User: The target is a YfcL family protein: MLSEYESYLLDKIDSRVEHATDDELFAGGYLQGHITLAIAELEQENNMQLEALRARVEESIKKAIKAGELSPPDQVLVLSTWNDLVNSIN

The starting nanobody, numbered sequentially, is: EVQVVESGGGLVQPGGSLRLSCAASGFTSSYILLYMAWYRQAPGNQHERVAIILRNGKTKYPDSVKGRFTISRDNAKNTGYLQMNSLKSEDTAVYYCARLEHDRELGKRYLYWGQGTQVTVSS

Co-folded model of the target and the binder:
Amino acid sequence: MLSEYESYLLDKIDSRVEHATDDELFAGGYLQGHITLAIAELEQENNMQLEALRARVEESIKKAIKAGELSPPDQVLVLSTWNDLVNSIN
Amino acid sequence: EVQVVESGGGLVQPGGSLRLSCAASGFTSSYILLYMAWYRQAPGNQHERVAIILRNGKTKYPDSVKGRFTISRDNAKNTGYLQMNSLKSEDTAVYYCARLEHDRELGKRYLYWGQGTQVTVSS
């Protein structure tokens, strides 16, 4: 189940690249790292829930923000991009 | 200071091949490469992206060069490459390497460009 979510999310990011702006390329590349990390952690915990994935990626991004990894505009960009991606899973 | 330098351009006959290099230096450990791309610009035209390699290693090409151009990178050397085969006169342009880097320590991203290398395809 998580591997299907990962494949969908990463394929969606990759499919946007041909016409992506620099912002979209940044957000996609940045999010790929957080998504992959979150899925690896949840697999070790044997937790296959979509809501767990949503929460773990958001938590991972919030830690990065606290560490100063993103400017204020990039924080908005990354979080909105994540919400659009994860909400497209139905 | 970060520097990006292209090399490998030159004069070649139609049907020939060239391999461009994009050497980058000056990064600290806080930088992560998000993508590298090759652009070209002929006089009087807008620049065109002809290849991109993403952080996860996947590559994309426009139809005008698909099957003829191959982008690659060697992360250990901070160097990227564009292999150009079956060159045509319409490939004549200045070719630029671009790198999008994320400095996680400063929370900033930077788009670095080289000075360009001329490719001329002429019979």

Model: All structures and binding outcomes here are computed predictions, not measurements.

User: The binder's R55 hydrogen-bonds to the target's G29 backbone. Its R109 bonds to the target's D22 backbone, lies against D23 and F26, and forms salt bridges with D23 and D74. How does R55I/R109N affect the bound state?

Model: It is predicted to be greatly destabilised, with no reliable pose. Losing the salt bridges may undermine this binding arrangement, but the two substitutions cannot be separated.

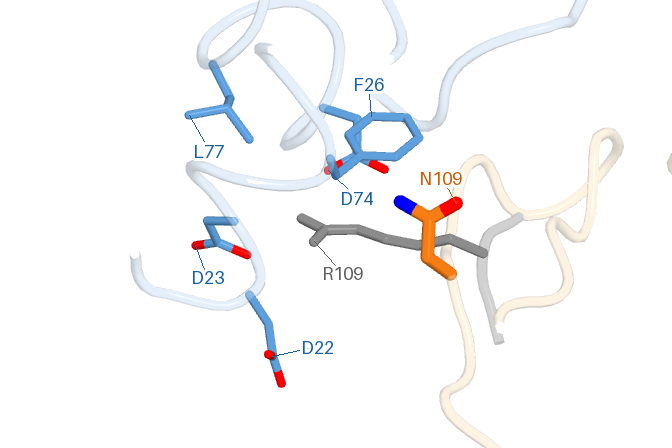
R109N overlaid on the earlier pose near target D22, D23, F26 and D74, with the old side chain gray, the new one orange and target residues blue. In every panel, a dashed line is a polar contact in that particular model; a bond that most other predictions lack is treated as absent in the text.

User: The binder's K108 has no steady contact. Does K108R leave binding increased, decreased or unchanged?

Model: Essentially unchanged in the prediction. Arginine keeps the charge and only grazes the target's E69, so it probably adds little.

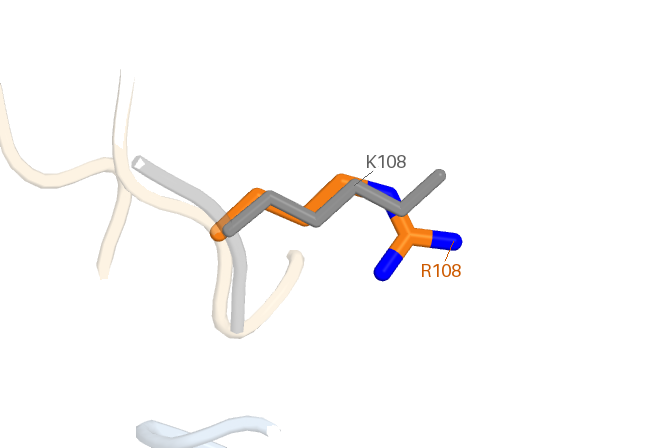
K108R, with no target residue close enough to draw.

User: Would R55S, replacing the arginine bonded to the target's G29 backbone, be preferred over the parent sequence?

Model: No, neither is predicted to bind better. Serine just brushes target G29 and Q32, while the binder's N56 gains a hydrogen bond to Q32. The arginine's bond appears dispensable or replaceable.

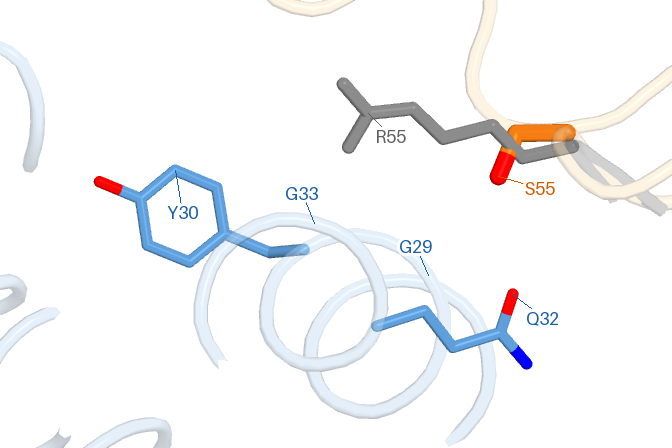
R55S near target G29 and Q32.

User: Binder Y35 hydrogen-bonds to target D22 and rests on L25. Binder H102 touches target F26, Y30 and E69 and bonds to the E69 backbone. Does Y35I/H102Y improve recognition?

Model: No, predicted recognition worsens. Y102 keeps the histidine's contacts and adds target L70, but I35 loses D22 and hardly reaches L25. Other contacts shift, and binder G107 loses its backbone bond to target G68. Either the shorter residue at 35 or the larger ring at 102 could be responsible.

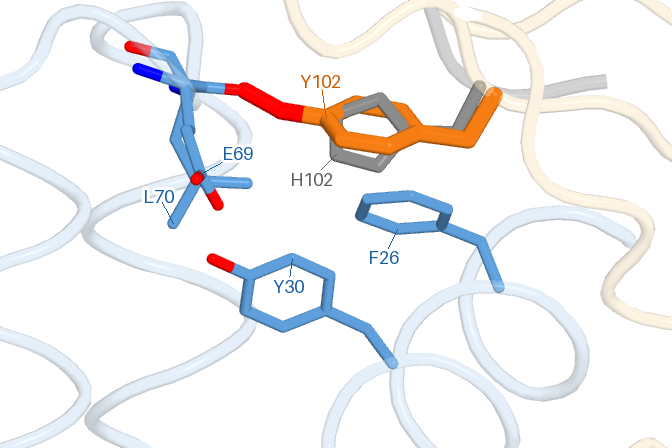
H102Y among target F26, Y30, E69 and L70.

User: Y35F/R104P changes that same tyrosine and an arginine lying against the target's E69. Does it bind more strongly than the parent sequence?

Model: No, modelled binding weakens sharply, and no convincing pose emerges. Phenylalanine lacks the hydroxyl that bonds to target D22, and proline may distort the CDR3 loop, but their shares are unknown.

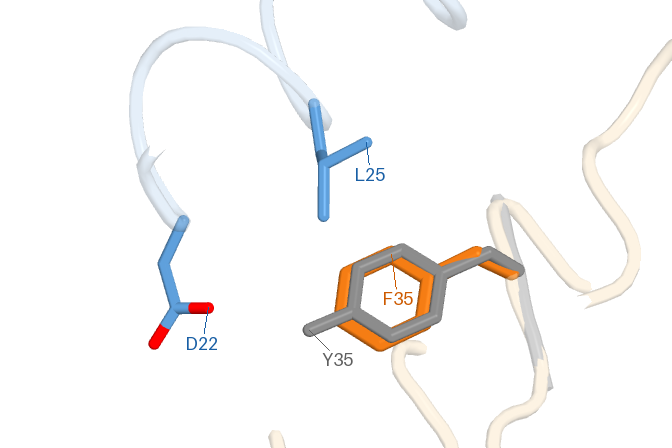
Y35F overlaid on the earlier pose beside target D22 and L25.

User: Binder L34 touches target F26, and binder K60 lies against target D14 and V17. What does L34M/K60I do to the bound state?

Model: It is predicted to be stabilised, and this mutant becomes the parent sequence. M34 spans target F26, G29 and Y30, while I60 meets V17 and E18. Broader nonpolar contact may help, though neither substitution can take the credit alone.

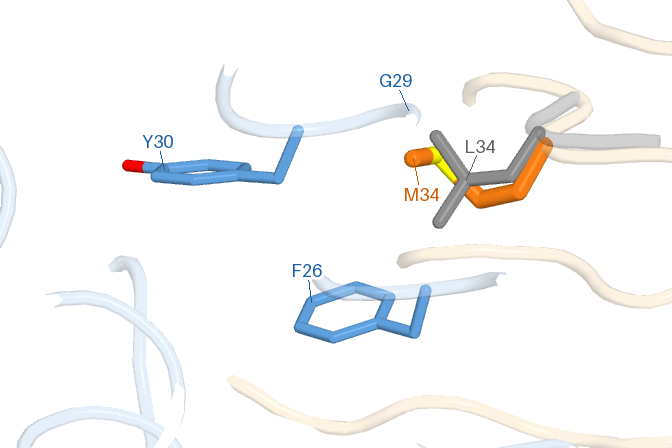
L34M beside target F26, G29 and Y30.

User: With I60 now against the target's V17 and E18, how would you classify the effect of I60Y on binding?

Model: Predicted binding is about unchanged, so isoleucine stays. Tyrosine keeps only the V17 contact, suggesting that a large ring offers nothing extra here.

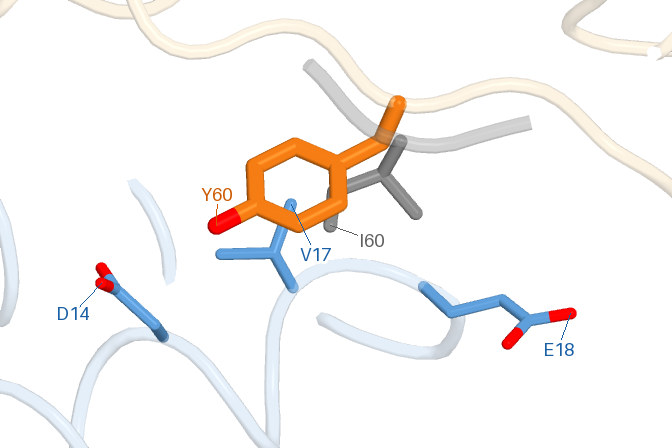
I60Y near target D14, V17 and E18.

User: Binder R109 lies against target D23 and F26 and pairs with D23 and D74. Would R109M be preferred for engaging the target?

Model: No, the two are expected to bind similarly, and arginine stays. The binder adopts a different pose, however, with methionine against target Y30 and G33. The tie therefore does not show that the original pose can do without its salt bridges.

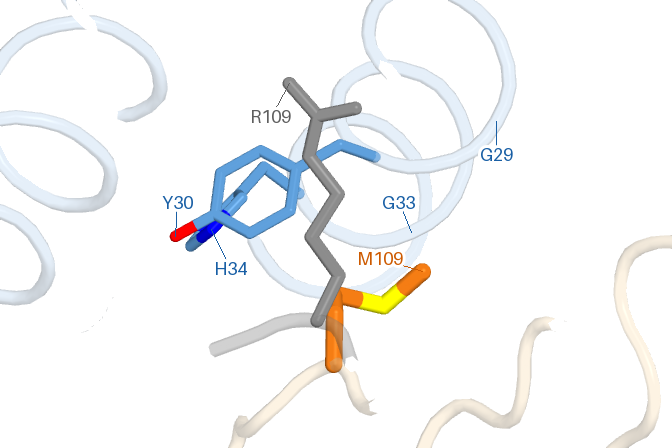
R109M near target Y30 and G33, with the old binder overlaid on the new pose.

User: Binder M34 covers target F26, G29 and Y30, while binder N56 only skims target D14 and Q32. Does M34W/N56Y confer better recognition?

Model: No, computed recognition worsens. W34 keeps the same partners and Y56 meets target Q32 and G33, but binder G107 loses its bond to target G68, and binder R109 its packing against target D23. The added bulk may nudge CDR3 out of place.

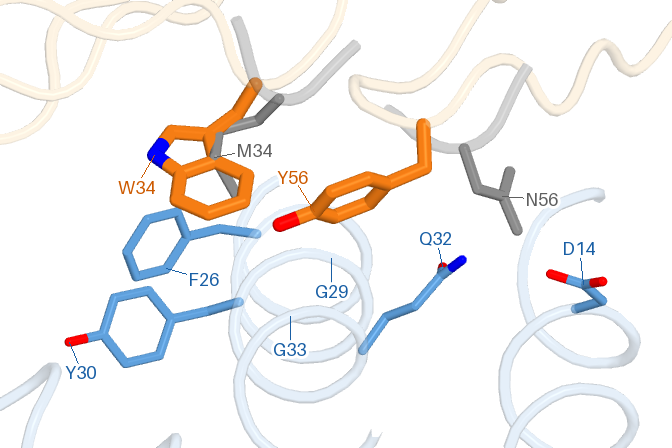
M34W/N56Y with target F26, G29, Y30, Q32 and G33.

User: Binder I52 sits against target V17 and L25, and binder R104 against target E69. Does I52W/R104K strengthen binding?

Model: No, predicted binding is far weaker, with no dependable pose. Tryptophan may be too large for the isoleucine's hydrophobic site, though lysine could also contribute despite keeping the charge.

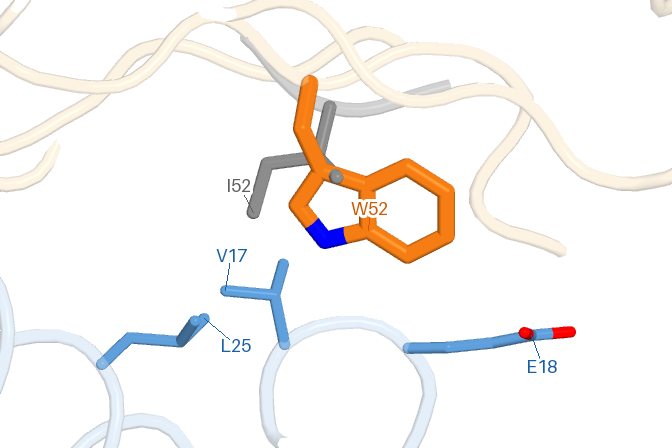
I52W near target V17, E18 and L25.

User: Y35T/R109E replaces the tyrosine touching target D22 and L25 and the arginine paired with target D23 and D74. How does the bound state respond?

Model: It is strongly destabilised in the prediction, and the binder cannot be placed with confidence. Glutamate would plausibly be repelled by those aspartates, and threonine is probably too short to replace the tyrosine's contacts.

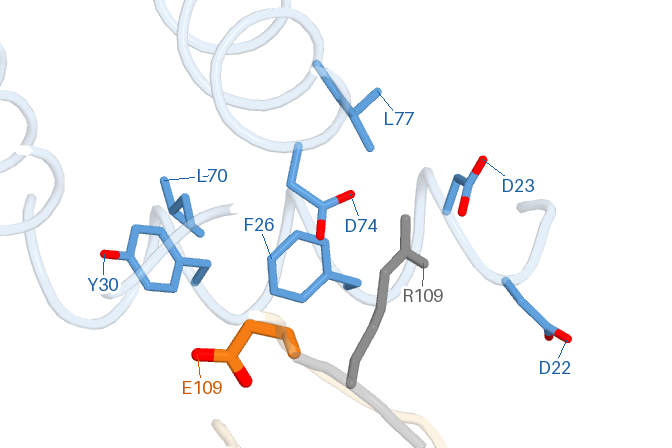
R109E near target D22, D23, F26 and D74.

User: Binder L54 touches only the target's V17. Is binding increased, decreased or unchanged with L54W?

Model: Greatly increased, by prediction, making this the parent sequence. W54 lies across target V17, L25, G29 and Q32 and hydrogen-bonds to D14. The indole probably fills space that leucine leaves open, while its NH suits the aspartate.

Nearby contacts also shift. Binder R49 trades its bond to the target's E18 backbone for one to A20 and now touches L25, and binder K58 gains a salt bridge to target D11. Binder Y35 loses its bond to target D22, and binder I60 leaves target E18.

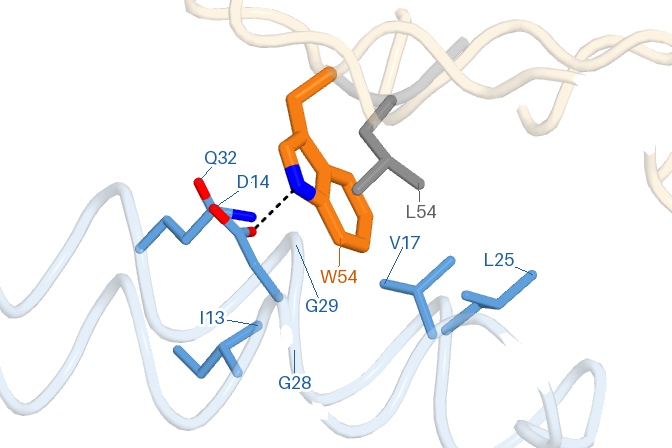
L54W among target D14, V17, L25, G29 and Q32.

User: Binder R55 now has no steady contact. Would R55I be favored over the parent sequence?

Model: No, neither has a predicted advantage. Isoleucine makes no lasting contact either. This tolerance suggests that R109N drives the loss in R55I/R109N, although the parent sequences differ.

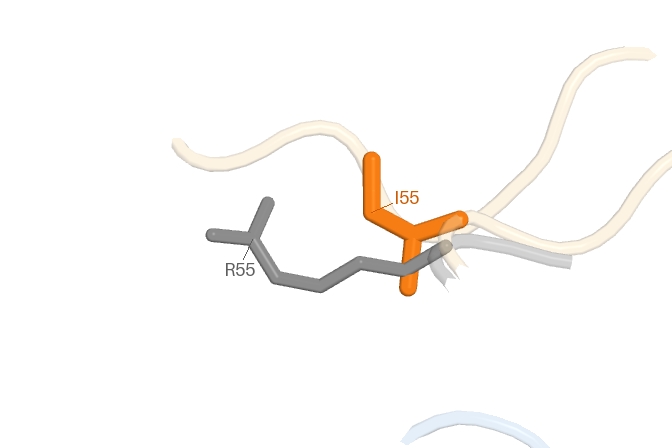
R55I, with no target residue near enough to show.

User: Binder I60 now rests on target D14 and V17, and binder L106 grazes target G68. Does I60L/L106V improve recognition?

Model: No, modelled recognition is far worse. Both new residues keep the same partners, so the contacts do not explain the loss.

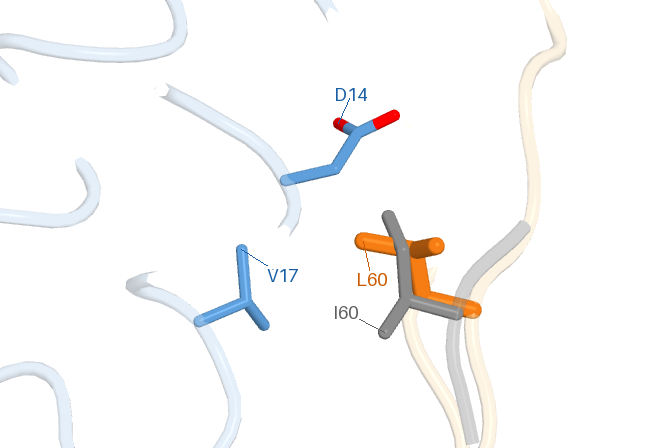
I60L beside target D14 and V17.

User: Binder R104 lies against the target's E69 and here forms a salt bridge with it. Does R104H bring stronger binding?

Model: No, binding is predicted to weaken. Histidine still touches E69 but loses the salt bridge, suggesting that a long, positive side chain suits this glutamate better than a mostly neutral ring.

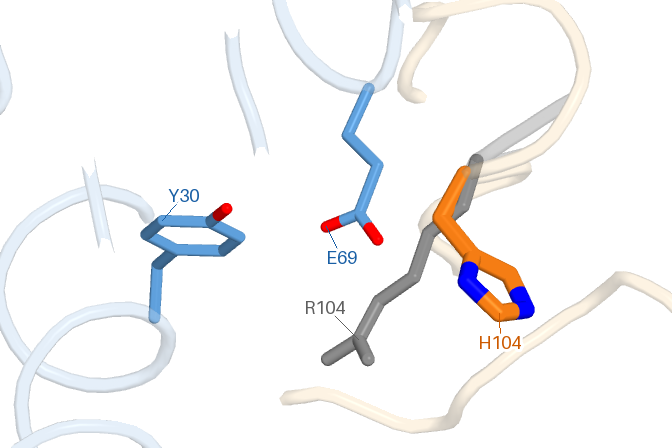
R104H near target Y30 and E69.

User: Binder L33 has no steady contact, while M34 covers target F26, G29 and Y30. How would you characterise the impact of L33P/M34L on the bound state?

Model: The modelled bound state is stabilised, and this mutant becomes the parent sequence. P33 makes no steady contact, and the restored L34 keeps the methionine's partners, so contacts do not account for the gain. Proline may hold CDR1 in a useful shape, but its effect is not isolated.

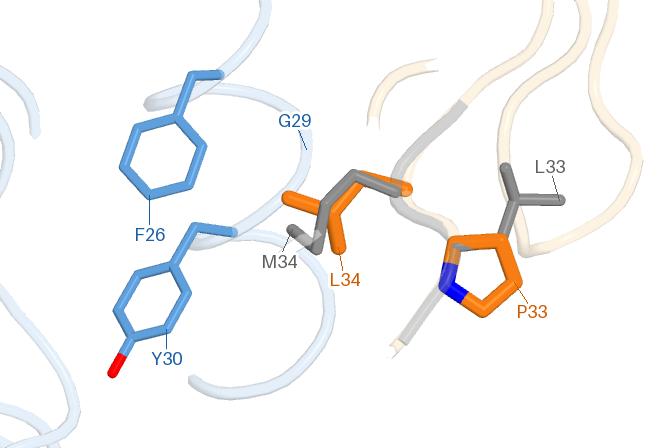
L33P/M34L with target F26, G29 and Y30.

User: Binder I60 touches target D14 and V17, and binder R104 touches target E69, now without a salt bridge. How would you classify binding with I60L/R104F?

Model: Decreased, according to the prediction, although both positions keep their partners. Isoleucine's branching or arginine's charge may matter, but the contacts do not settle it.

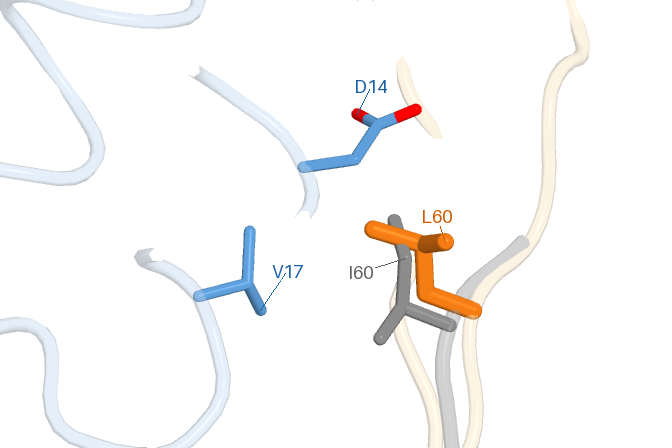
I60L against target D14 and V17.

User: Binder H102 contacts target F26, Y30 and E69, and binder R109 contacts target D23, F26 and D74. Would H102Y/R109H be preferred?

Model: No, the parent sequence is predicted to bind far better, and the mutant has no trustworthy pose. Histidine at 109 probably lacks the reach and charge to pair with the aspartates, and Y102 may add to the problem.

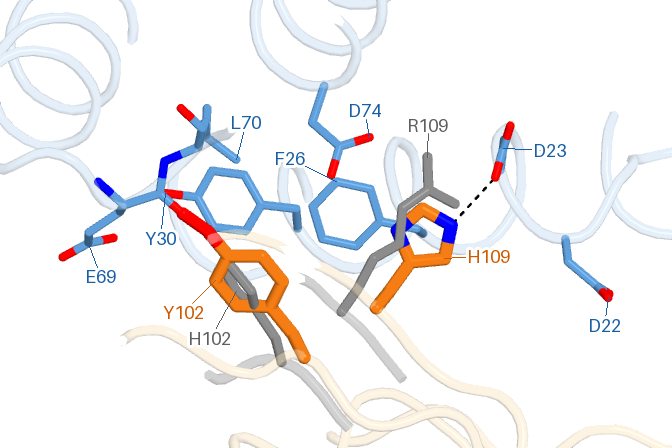
H102Y/R109H near target D23, F26, Y30, E69 and D74.

User: Binder L34 covers target F26, G29 and Y30, and binder Y35 touches target L25. Does L34V/Y35R improve recognition?

Model: No, predicted recognition worsens. R35 keeps target L25 and gains a salt bridge to D22, but V34 touches L25 and F26, giving up G29 and Y30. Binder W54 swaps its hydrogen bond from target D14 to the L25 backbone, and binder R49 loses contacts. These changes may outweigh the new charge pair.

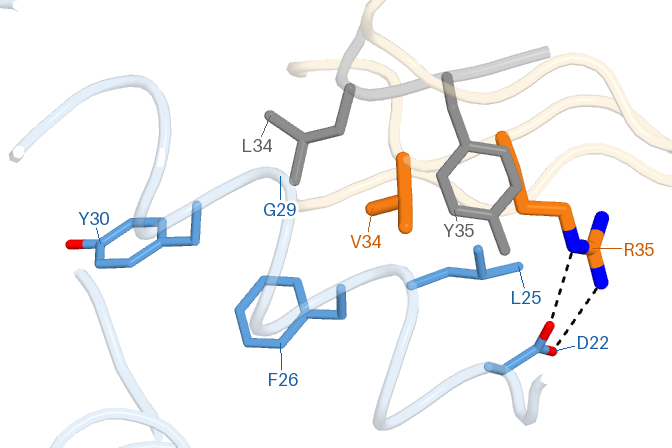
L34V/Y35R with target D22, L25, F26, G29 and Y30.

User: Which design is best overall?

Model: L33P/L54W/K60I has a confidently modelled interface and is predicted to bind far better than the start: EVQVVESGGGLVQPGGSLRLSCAASGFTSSYIPLYMAWYRQAPGNQHERVAIIWRNGKTIYPDSVKGRFTISRDNAKNTGYLQMNSLKSEDTAVYYCARLEHDRELGKRYLYWGQGTQVTVSS

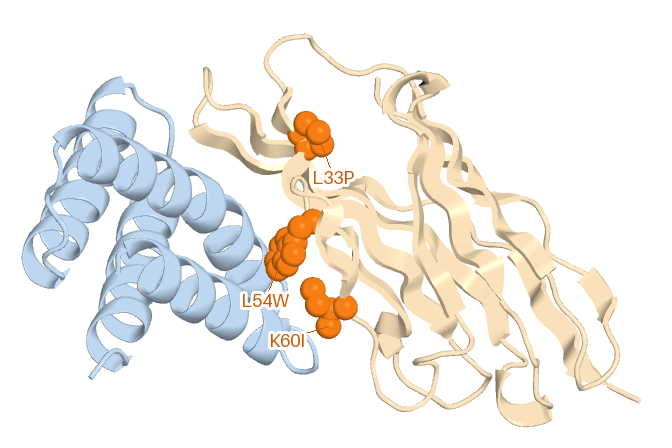
The final complex, with the target pale blue, the binder pale orange and the L33P/L54W/K60I side chains as orange spheres.

User: What does this target want from a binder?

Model: The predictions most clearly favor tryptophan at binder position 54, covering the helical surface around target V17, L25 and G29 while bonding to D14. Around it, they favor keeping the binder's aliphatic I52 and I60, Y35 against target L25, and leucine or methionine at 34 against target F26 and Y30, best as P33 with L34.

Positive side chains meet the target's acidic ones: binder K58 with D11 and D14, binder R109 with D23 and D74, and binder R104 beside E69. The binder's R49, H102 and G107 hydrogen-bond to the target backbone, while its positions 55 and 108 tolerate the single substitutions tried.

The predictions argue against histidine at 104 and against replacing R109, which accompanies a lost or altered pose every time. Tryptophan at 34 or 52, leucine at 60, tyrosine at 102 and replacements for Y35 also look unfavorable, though that evidence comes only from paired substitutions.